# Side-chain replacements in a minibinder against a MoaD/ThiS family protein

The target was a MoaD/ThiS family protein from a Chloroflexota bacterium, a relative of the small sulfur carriers with a ubiquitin-like fold. The site comprised a strand, the loop after it and a neighbouring helix.

Target sequence: MQAMEATTAPTKVIYGVNELDLDLAGKSIRGIWKVLEQVLNIPRDAAVSVNGDRVQDDYVVRPGDEIEFQKQAGVKGRSA

Starting binder, 81 residues: QPQLSPAILKRIIRRRIEFLIRVADEDEEEEEEEELEEIEEEFEQLAEALRQEVEHPAYRIIRRIYILLIDIRRRRRRRRQ

A model of the two together, with the target as the first chain:
């Protein structure tokens, strides 16, 4: 029997020391990025991973995902 | 009148970030103007309540959310014009 908390299922967002439990299932990384870039001051060229795997910005978040943003250290990459 | 405990602030910040992500994921949401105005007023009050604690960890996030709300409403007014 599946839990009926799909609209409230926790997703975790990690950026440096910030760790937030957010209900983001069904949202794209692109939409999440637009808001969190401004709220958490995440750089535009940051890398994004879900459960340890790099994803593209059209990835749709699933319940229980852990989304991590990481600053890029190199100057040779223009996009992640 | 709820107290501004860290747990309450975290829950408020969480719900408003989730709302803003929904708005950002949908390009045009004119039916949310009344809701956006209420959230903007809420965050203005939260920022004022925390101003006396200048180094409060939540202050910067709340202020950034408030600025984002103002920007969204300004863009929606320009689209109407």
């Amino acid at each position: 029997m599946q839990a009926m908390e799909a609209t409230t299922a926790p997703t975790k967002v990690i950026y440096g020391v910030n760790e937030l439990d957010l209900d983001l299932a069904g949202k794209s990384i692109r939409g999440i990025w637009k808001v969190l870039e401004q709220v958490l001051n995440i750089p535009r060229d940051a890398a994004v991973s879900v459960n340890g795997d790099r994803v593209q910005d059209d990835y749709v978040v699933r319940p229980g995902d852990e989304i991590e943003f990481q600053k890029q250290a190199g100057v040779k990459g223009r996009s992640a | 009148q709820p107290q501004l405990s860290p747990a309450i602030l975290k829950r408020i910040i969480r719900r408003r970030i989730e709302f803003l992500i929904r708005v950002a994921d949908e390009d045009e949401e004119e039916e949310e103007e009344e809701e956006l105005e209420e959230i903007e007023e809420e965050f203005e009050q939260l920022a004022e309540a925390l101003r006396q604690e200048v180094e409060h960890p939540a202050y910067r996030i709340i202020r950034r959310i408030y600025i984002l709300l103002i920007d969204i409403r300004r863009r929606r007014r320009r689209r109407r014009q």

Every structure and outcome described here was computed, and none was measured.

In the starting model, binder helix 1 lay across target L22, D23, L24, K27, S28, I32 and V35, while binder helix 3 met target V35, Q38 and V39. A script made one replacement at a time in the best design so far, called the parent, and each variant was compared with that parent.

## 1. L to I at position 20

Replacing L with I at position 20, in binder helix 1, gave a variant that was inferior by the score. The leucine had rested against target V35, but the variant could not be placed reliably on the target. Isoleucine is the same size but branches nearer the backbone, so a change of shape may have been enough to spoil the fit. L20 stayed in the binder.

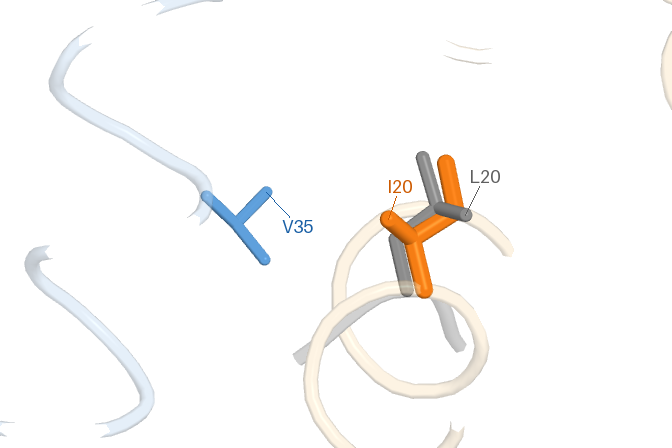
L to I at binder position 20 beside target V35, with the old side chain in gray, the new one in orange and the target in blue. These views use one predicted model apiece and draw its polar contacts as dashes; the text counts only contacts that most of the models share.

## 2. E to A at position 18

The variant with E to A at position 18, also in helix 1, was inferior by the score. The glutamate had touched target L22 and D23 and formed a hydrogen bond to the D23 backbone. With alanine, no dependable binding arrangement emerged. A methyl group has little reach and cannot form that bond, which probably explained the loss. E18 was kept.

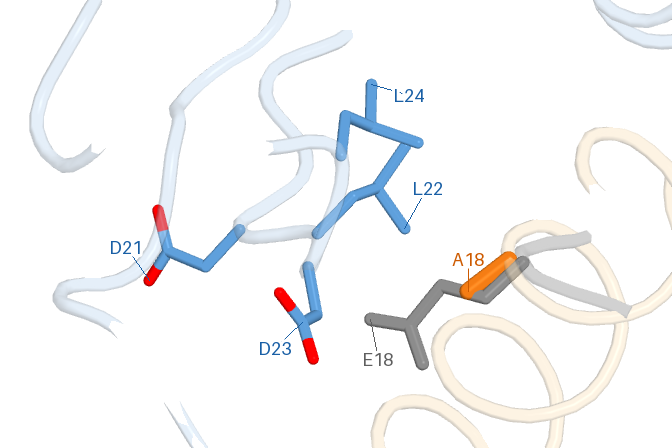
E to A at binder position 18, with target D21, L22, D23 and L24.

## 3. R to K at position 64

In binder helix 3, R to K at position 64 proved inferior by the score. Arginine had leaned on target V39, whereas the lysine variant's position on the target was uncertain. Both residues are long and positive, so charge alone evidently did not satisfy this spot. The parent was unchanged.

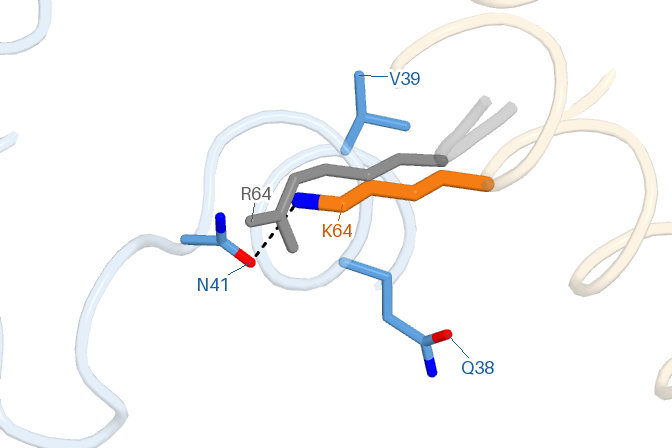
R to K at binder position 64, with target Q38, V39 and N41.

## 4. R to N at position 64

R to N at position 64 was superior by the score. Asparagine preserved arginine's contact with target V39 and added hydrogen bonding to the backbone of target Q38 and V39. Those residues lie near the end of the target helix, where backbone carbonyls often lack partners, and a short amide seemed well placed to serve them. This variant became the parent.

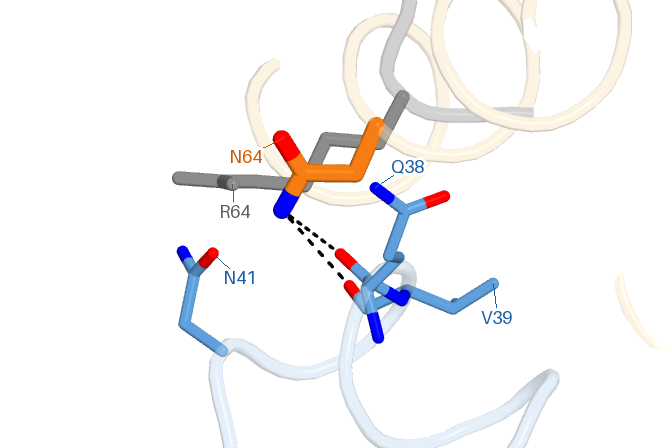
R to N at binder position 64, with target Q38, V39 and N41.

## 5. L to F at position 20

By the score, L to F at position 20 was far inferior to the new parent. Leucine's contact with target V35 gave way to a model with no trustworthy placement. The rigid ring may have been too bulky for the space. Since isoleucine had also lost ground, the position appeared to need leucine's shape as well as its hydrophobicity, and leucine remained.

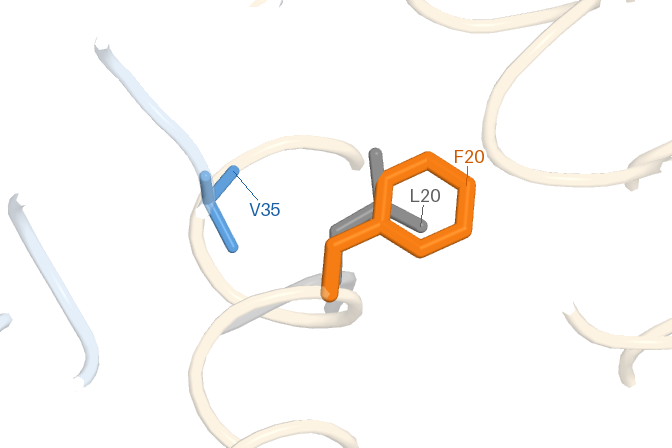
L to F at binder position 20, next to target V35.

## 6. E to I at position 18

Changing E to I at position 18 produced a variant inferior by the score. Where glutamate had met target L22 and bonded to the D23 backbone, isoleucine left the docking unresolved. It offered more nonpolar surface than alanine, but that apparently could not stand in for a polar group at the edge of the target strand. The replacement was dropped.

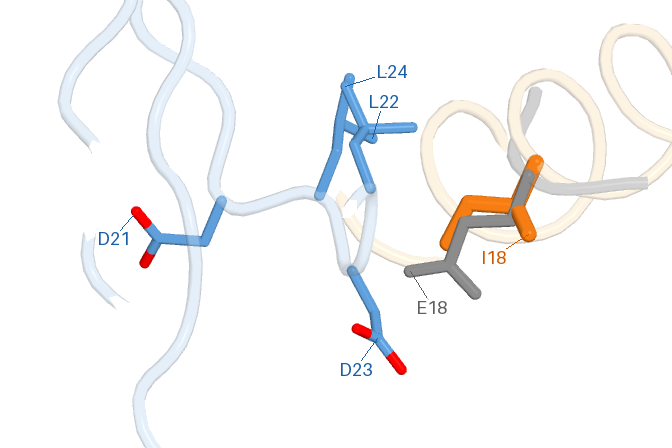
E to I at binder position 18, with target D21, L22, D23 and L24.

## 7. E to Y at position 18

With E to Y at position 18, the design was far inferior by the score. No convincing complex was predicted, so glutamate's contacts with target L22 and D23 had no counterpart to inspect. Tyrosine can form hydrogen bonds, but its hydroxyl sits beyond a large, stiff ring and probably could not meet the same backbone group. Glutamate was retained.

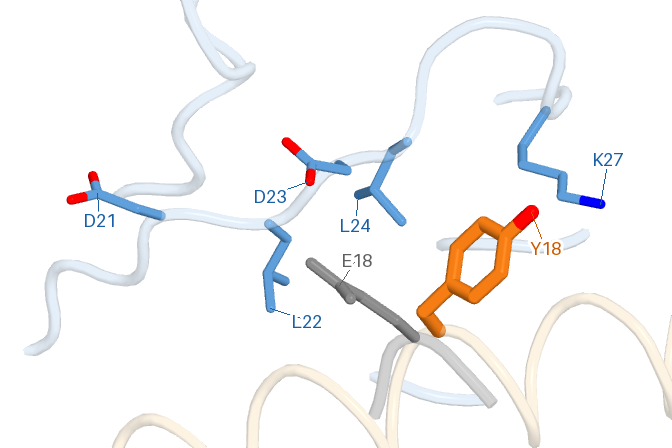
E to Y at binder position 18, with target D21, L22, D23, L24 and K27.

## 8. N to S at position 64

N to S at position 64 came out far inferior by the score. Asparagine had touched target V39 and bonded to the backbone of Q38 and V39, while the serine variant found no settled position. Being small and polar was evidently insufficient, perhaps because the shorter hydroxyl could not bridge the gap as the amide did. The parent kept N64.

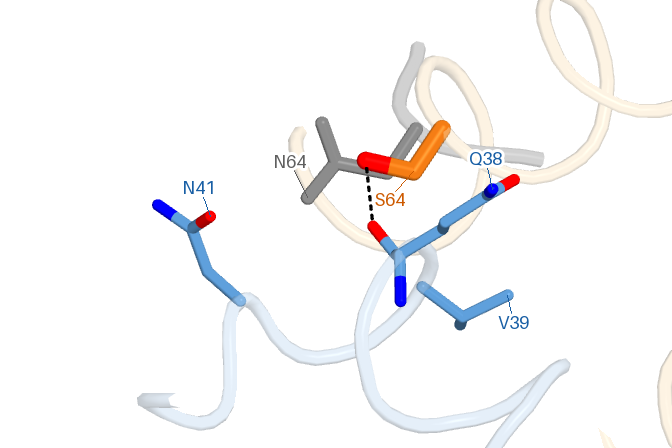
N to S at binder position 64, with target Q38, V39 and N41.

## 9. I to Q at position 21

The replacement of I with Q at position 21, in helix 1, was far inferior by the score. Isoleucine had nestled among target L24, K27, I32 and V35, and with glutamine the binder could not be located with any certainty. An amide in that largely nonpolar hollow would give up water and find few partners in return, a likely cause of the drop. I21 stayed.

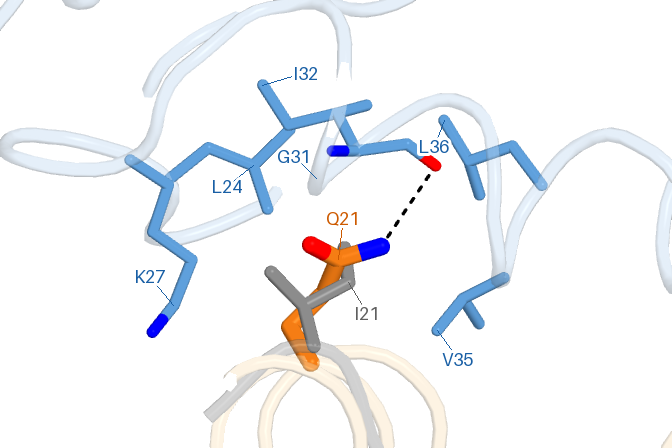
I to Q at binder position 21, with target residues including L24, K27, I32 and V35.

## 10. I to F at position 13

The score rated I to F at position 13, in helix 1, far inferior. The isoleucine had made no consistent contact with the target, yet the phenylalanine variant lacked a reliable binding mode. The contacts did not explain this result, although the ring might have disturbed the binder's own packing. It was not carried forward.

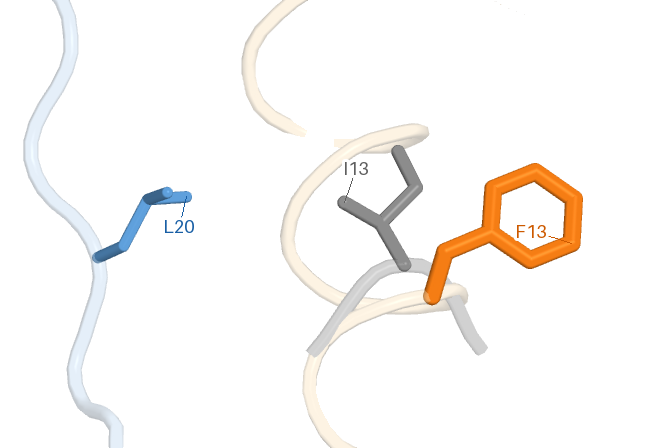
I to F at binder position 13, with target L20.

## 11. R to E at position 14

R to E at position 14, in helix 1, yielded a variant superior by the score. Arginine had lain against target D21 and L22. Glutamate kept both contacts, extended to target L20 and formed a hydrogen bond to the D21 backbone. Binder K10 also gained a salt bridge with target D21.

The replacement put two negative charges close together, so a simple reading of charge would have argued against it. However, a carboxylate can accept a hydrogen bond from an exposed backbone NH, which arginine's side chain cannot do. That bond and the new salt bridge plausibly outweighed the repulsion. The variant, carrying E14 and N64, became the parent.

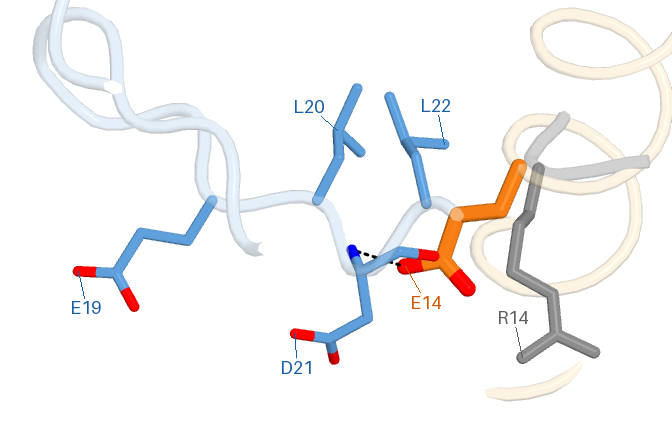
R to E at binder position 14, with target E19, L20, D21 and L22.

## 12. E to H at position 18

The variant bearing E to H at position 18 was inferior by the score. Like glutamate, histidine touched target D23 and bonded to its backbone, but it no longer reached target L22. Having a hydrogen bond there was therefore not enough. Taken with alanine, isoleucine and tyrosine, this suggested that glutamate's flexible chain and carboxylate together fitted the spot best. E18 remained.

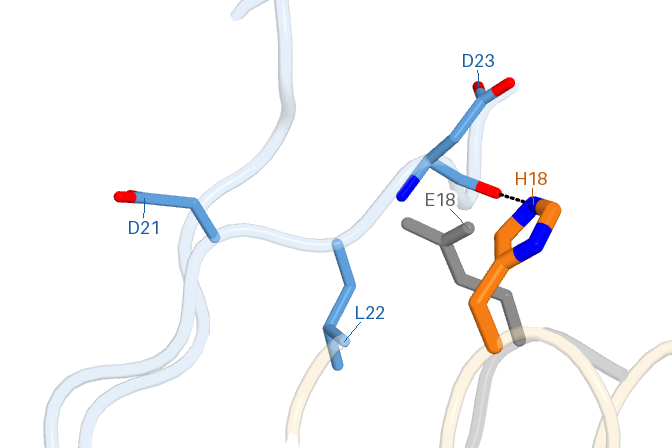
E to H at binder position 18, with target D21, L22 and D23.

## 13. R to E at position 22

R to E at position 22, in helix 1, was about level with the parent by the score. Arginine had only grazed target K27, and glutamate lay more fully against it. The opposite charges looked attractive, but no salt bridge appeared, and such pairings often add little when exposed to water. The parent kept R22.

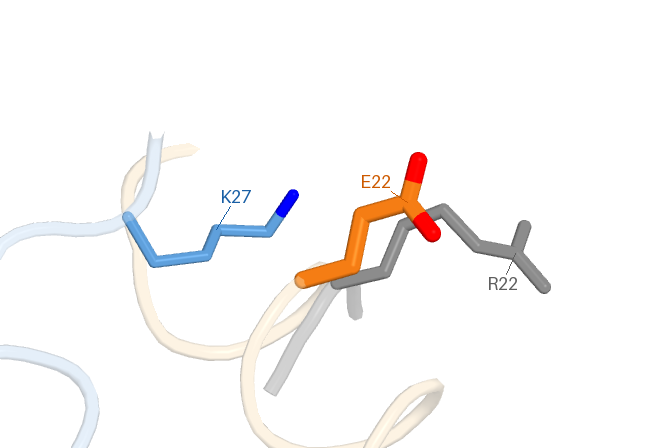
R to E at binder position 22, beside target K27.

## 14. E to D at position 14

Shortening E to D at position 14 left the score essentially unchanged. Aspartate reproduced the contacts with target L20, D21 and L22, including the backbone hydrogen bond and the nearness to D21's negative charge. Elsewhere, binder I17 lost touch with target L36, and binder E18 left target L22 and came close to the like charge of target D23. These shifts carried no clear net cost, which suggested that the carboxylate at position 14 mattered more than its chain length. E14 was kept.

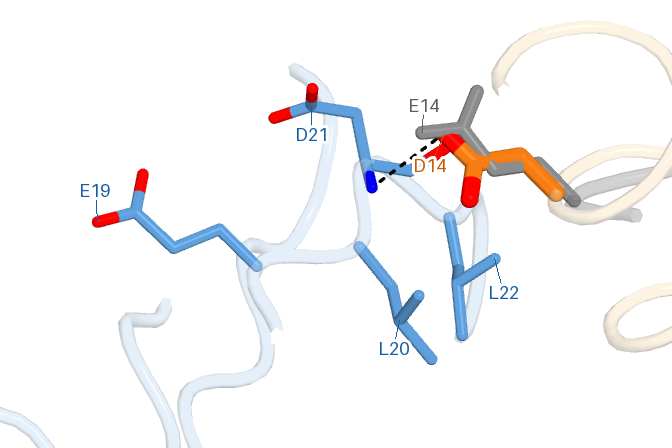
E to D at binder position 14, with target E19, L20, D21 and L22.

## 15. I to V at position 17

I to V at position 17, in helix 1, was comparable to the parent by the score. Isoleucine had touched target L22, L36 and V39, while valine, one carbon smaller, reached only L22. The contacts with the target helix thus seemed to contribute little from this position. With nothing gained, I17 stayed.

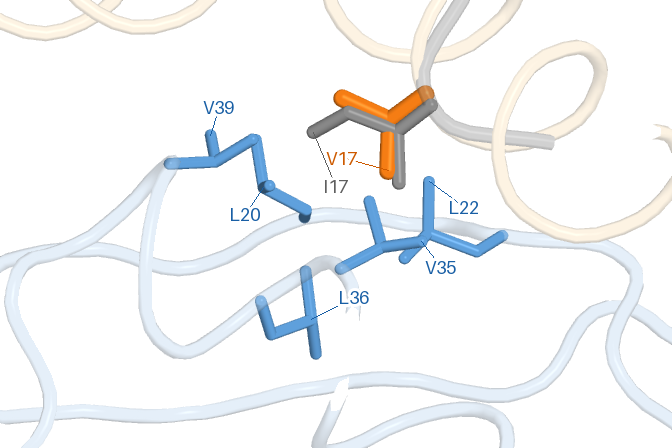
I to V at binder position 17, with target L20, L22, V35, L36 and V39.

## 16. I to E at position 21

Exchanging I for E at position 21 made the design far inferior by the score. In this parent, isoleucine sat against target K27, I32 and V35, and the glutamate variant had no credible docked position. The nearby lysine apparently could not compensate for placing a charge against nonpolar residues. As with glutamine, the likely problem was a polar group in a hydrophobic hollow, and isoleucine was retained.

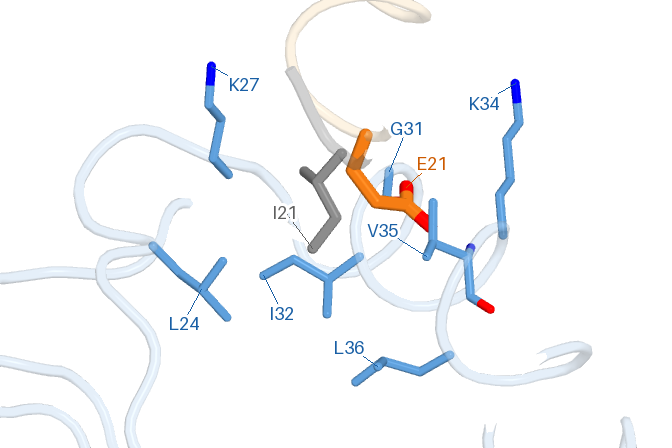
I to E at binder position 21, overlaid on the parent's pose, with target residues including K27, I32 and V35.

## 17. R to I at position 76

R to I at position 76, in helix 3, was far superior by the score. Neither side chain made a persistent contact with the target. Elsewhere, binder R22 and D25 settled against target K27, D25 regained the hydrogen bond to target S28 seen in the starting model, and binder I17 lost its contact with target L36.

The contacts did not explain how a distant replacement gave so large a gain. Removing one charge from an arginine-rich stretch may have steadied the helix or its packing within the binder, but that was only an inference. This variant became the parent.

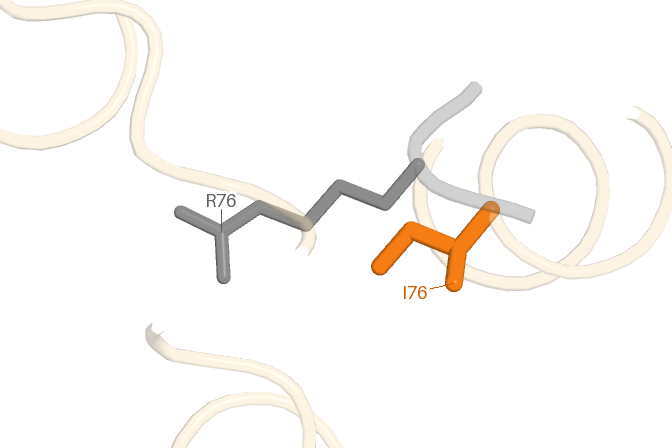
R to I at binder position 76, with no target residue near enough to be drawn.

## The best design and what the target wants

The best design carried R to E at position 14, R to N at position 64 and R to I at position 76. It was far superior to the starting binder by the score, and its interface was predicted with confidence.

Final binder: QPQLSPAILKRIIERRIEFLIRVADEDEEEEEEEELEEIEEEFEQLAEALRQEVEHPAYRIIRNIYILLIDIRRRIRRRRQ

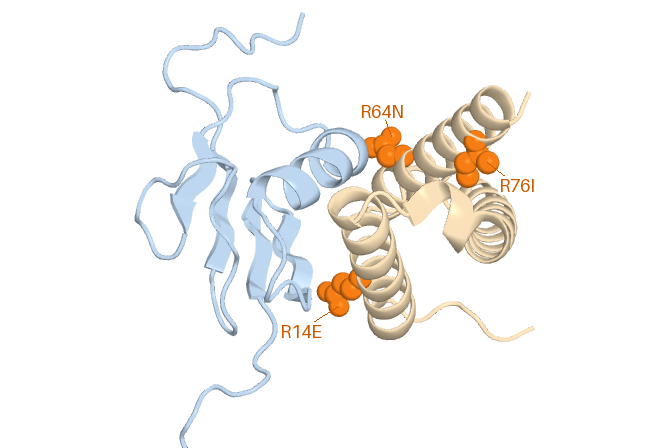
The whole final complex, with the target in pale blue, the binder in pale orange and the side chains that differ from the start as orange spheres.

The predictions favored a closely fitted nonpolar centre. Binder I21 occupied the hollow formed by target L24, K27, I32 and V35, and binder L20 covered V35. Binder I17, on target L22 and V39, was more forgiving and tolerated valine. From helix 3, binder I61, I65 and L68 rested on target L40, V39 and Q38 respectively, though none of the three was varied.

Around that centre, the models favored side chains that bonded to the target's backbone: glutamate or aspartate at binder position 14 for target D21, glutamate at 18 for target D23, and asparagine at 64 for target Q38 and V39. Binder K10, D25 and D71 added untested polar links to target D21, S28 and Q38 respectively. Position 22 accepted either charge, and away from the interface isoleucine was preferred to arginine at 76.

The changes to avoid, according to the predictions, were polar residues at binder position 21, aromatic rings at 13, 18 or 20, isoleucine at 20, nonpolar residues at 18, and lysine or serine at 64. Shape and backbone hydrogen bonding appeared to be better guides to this target than pairing opposite charges.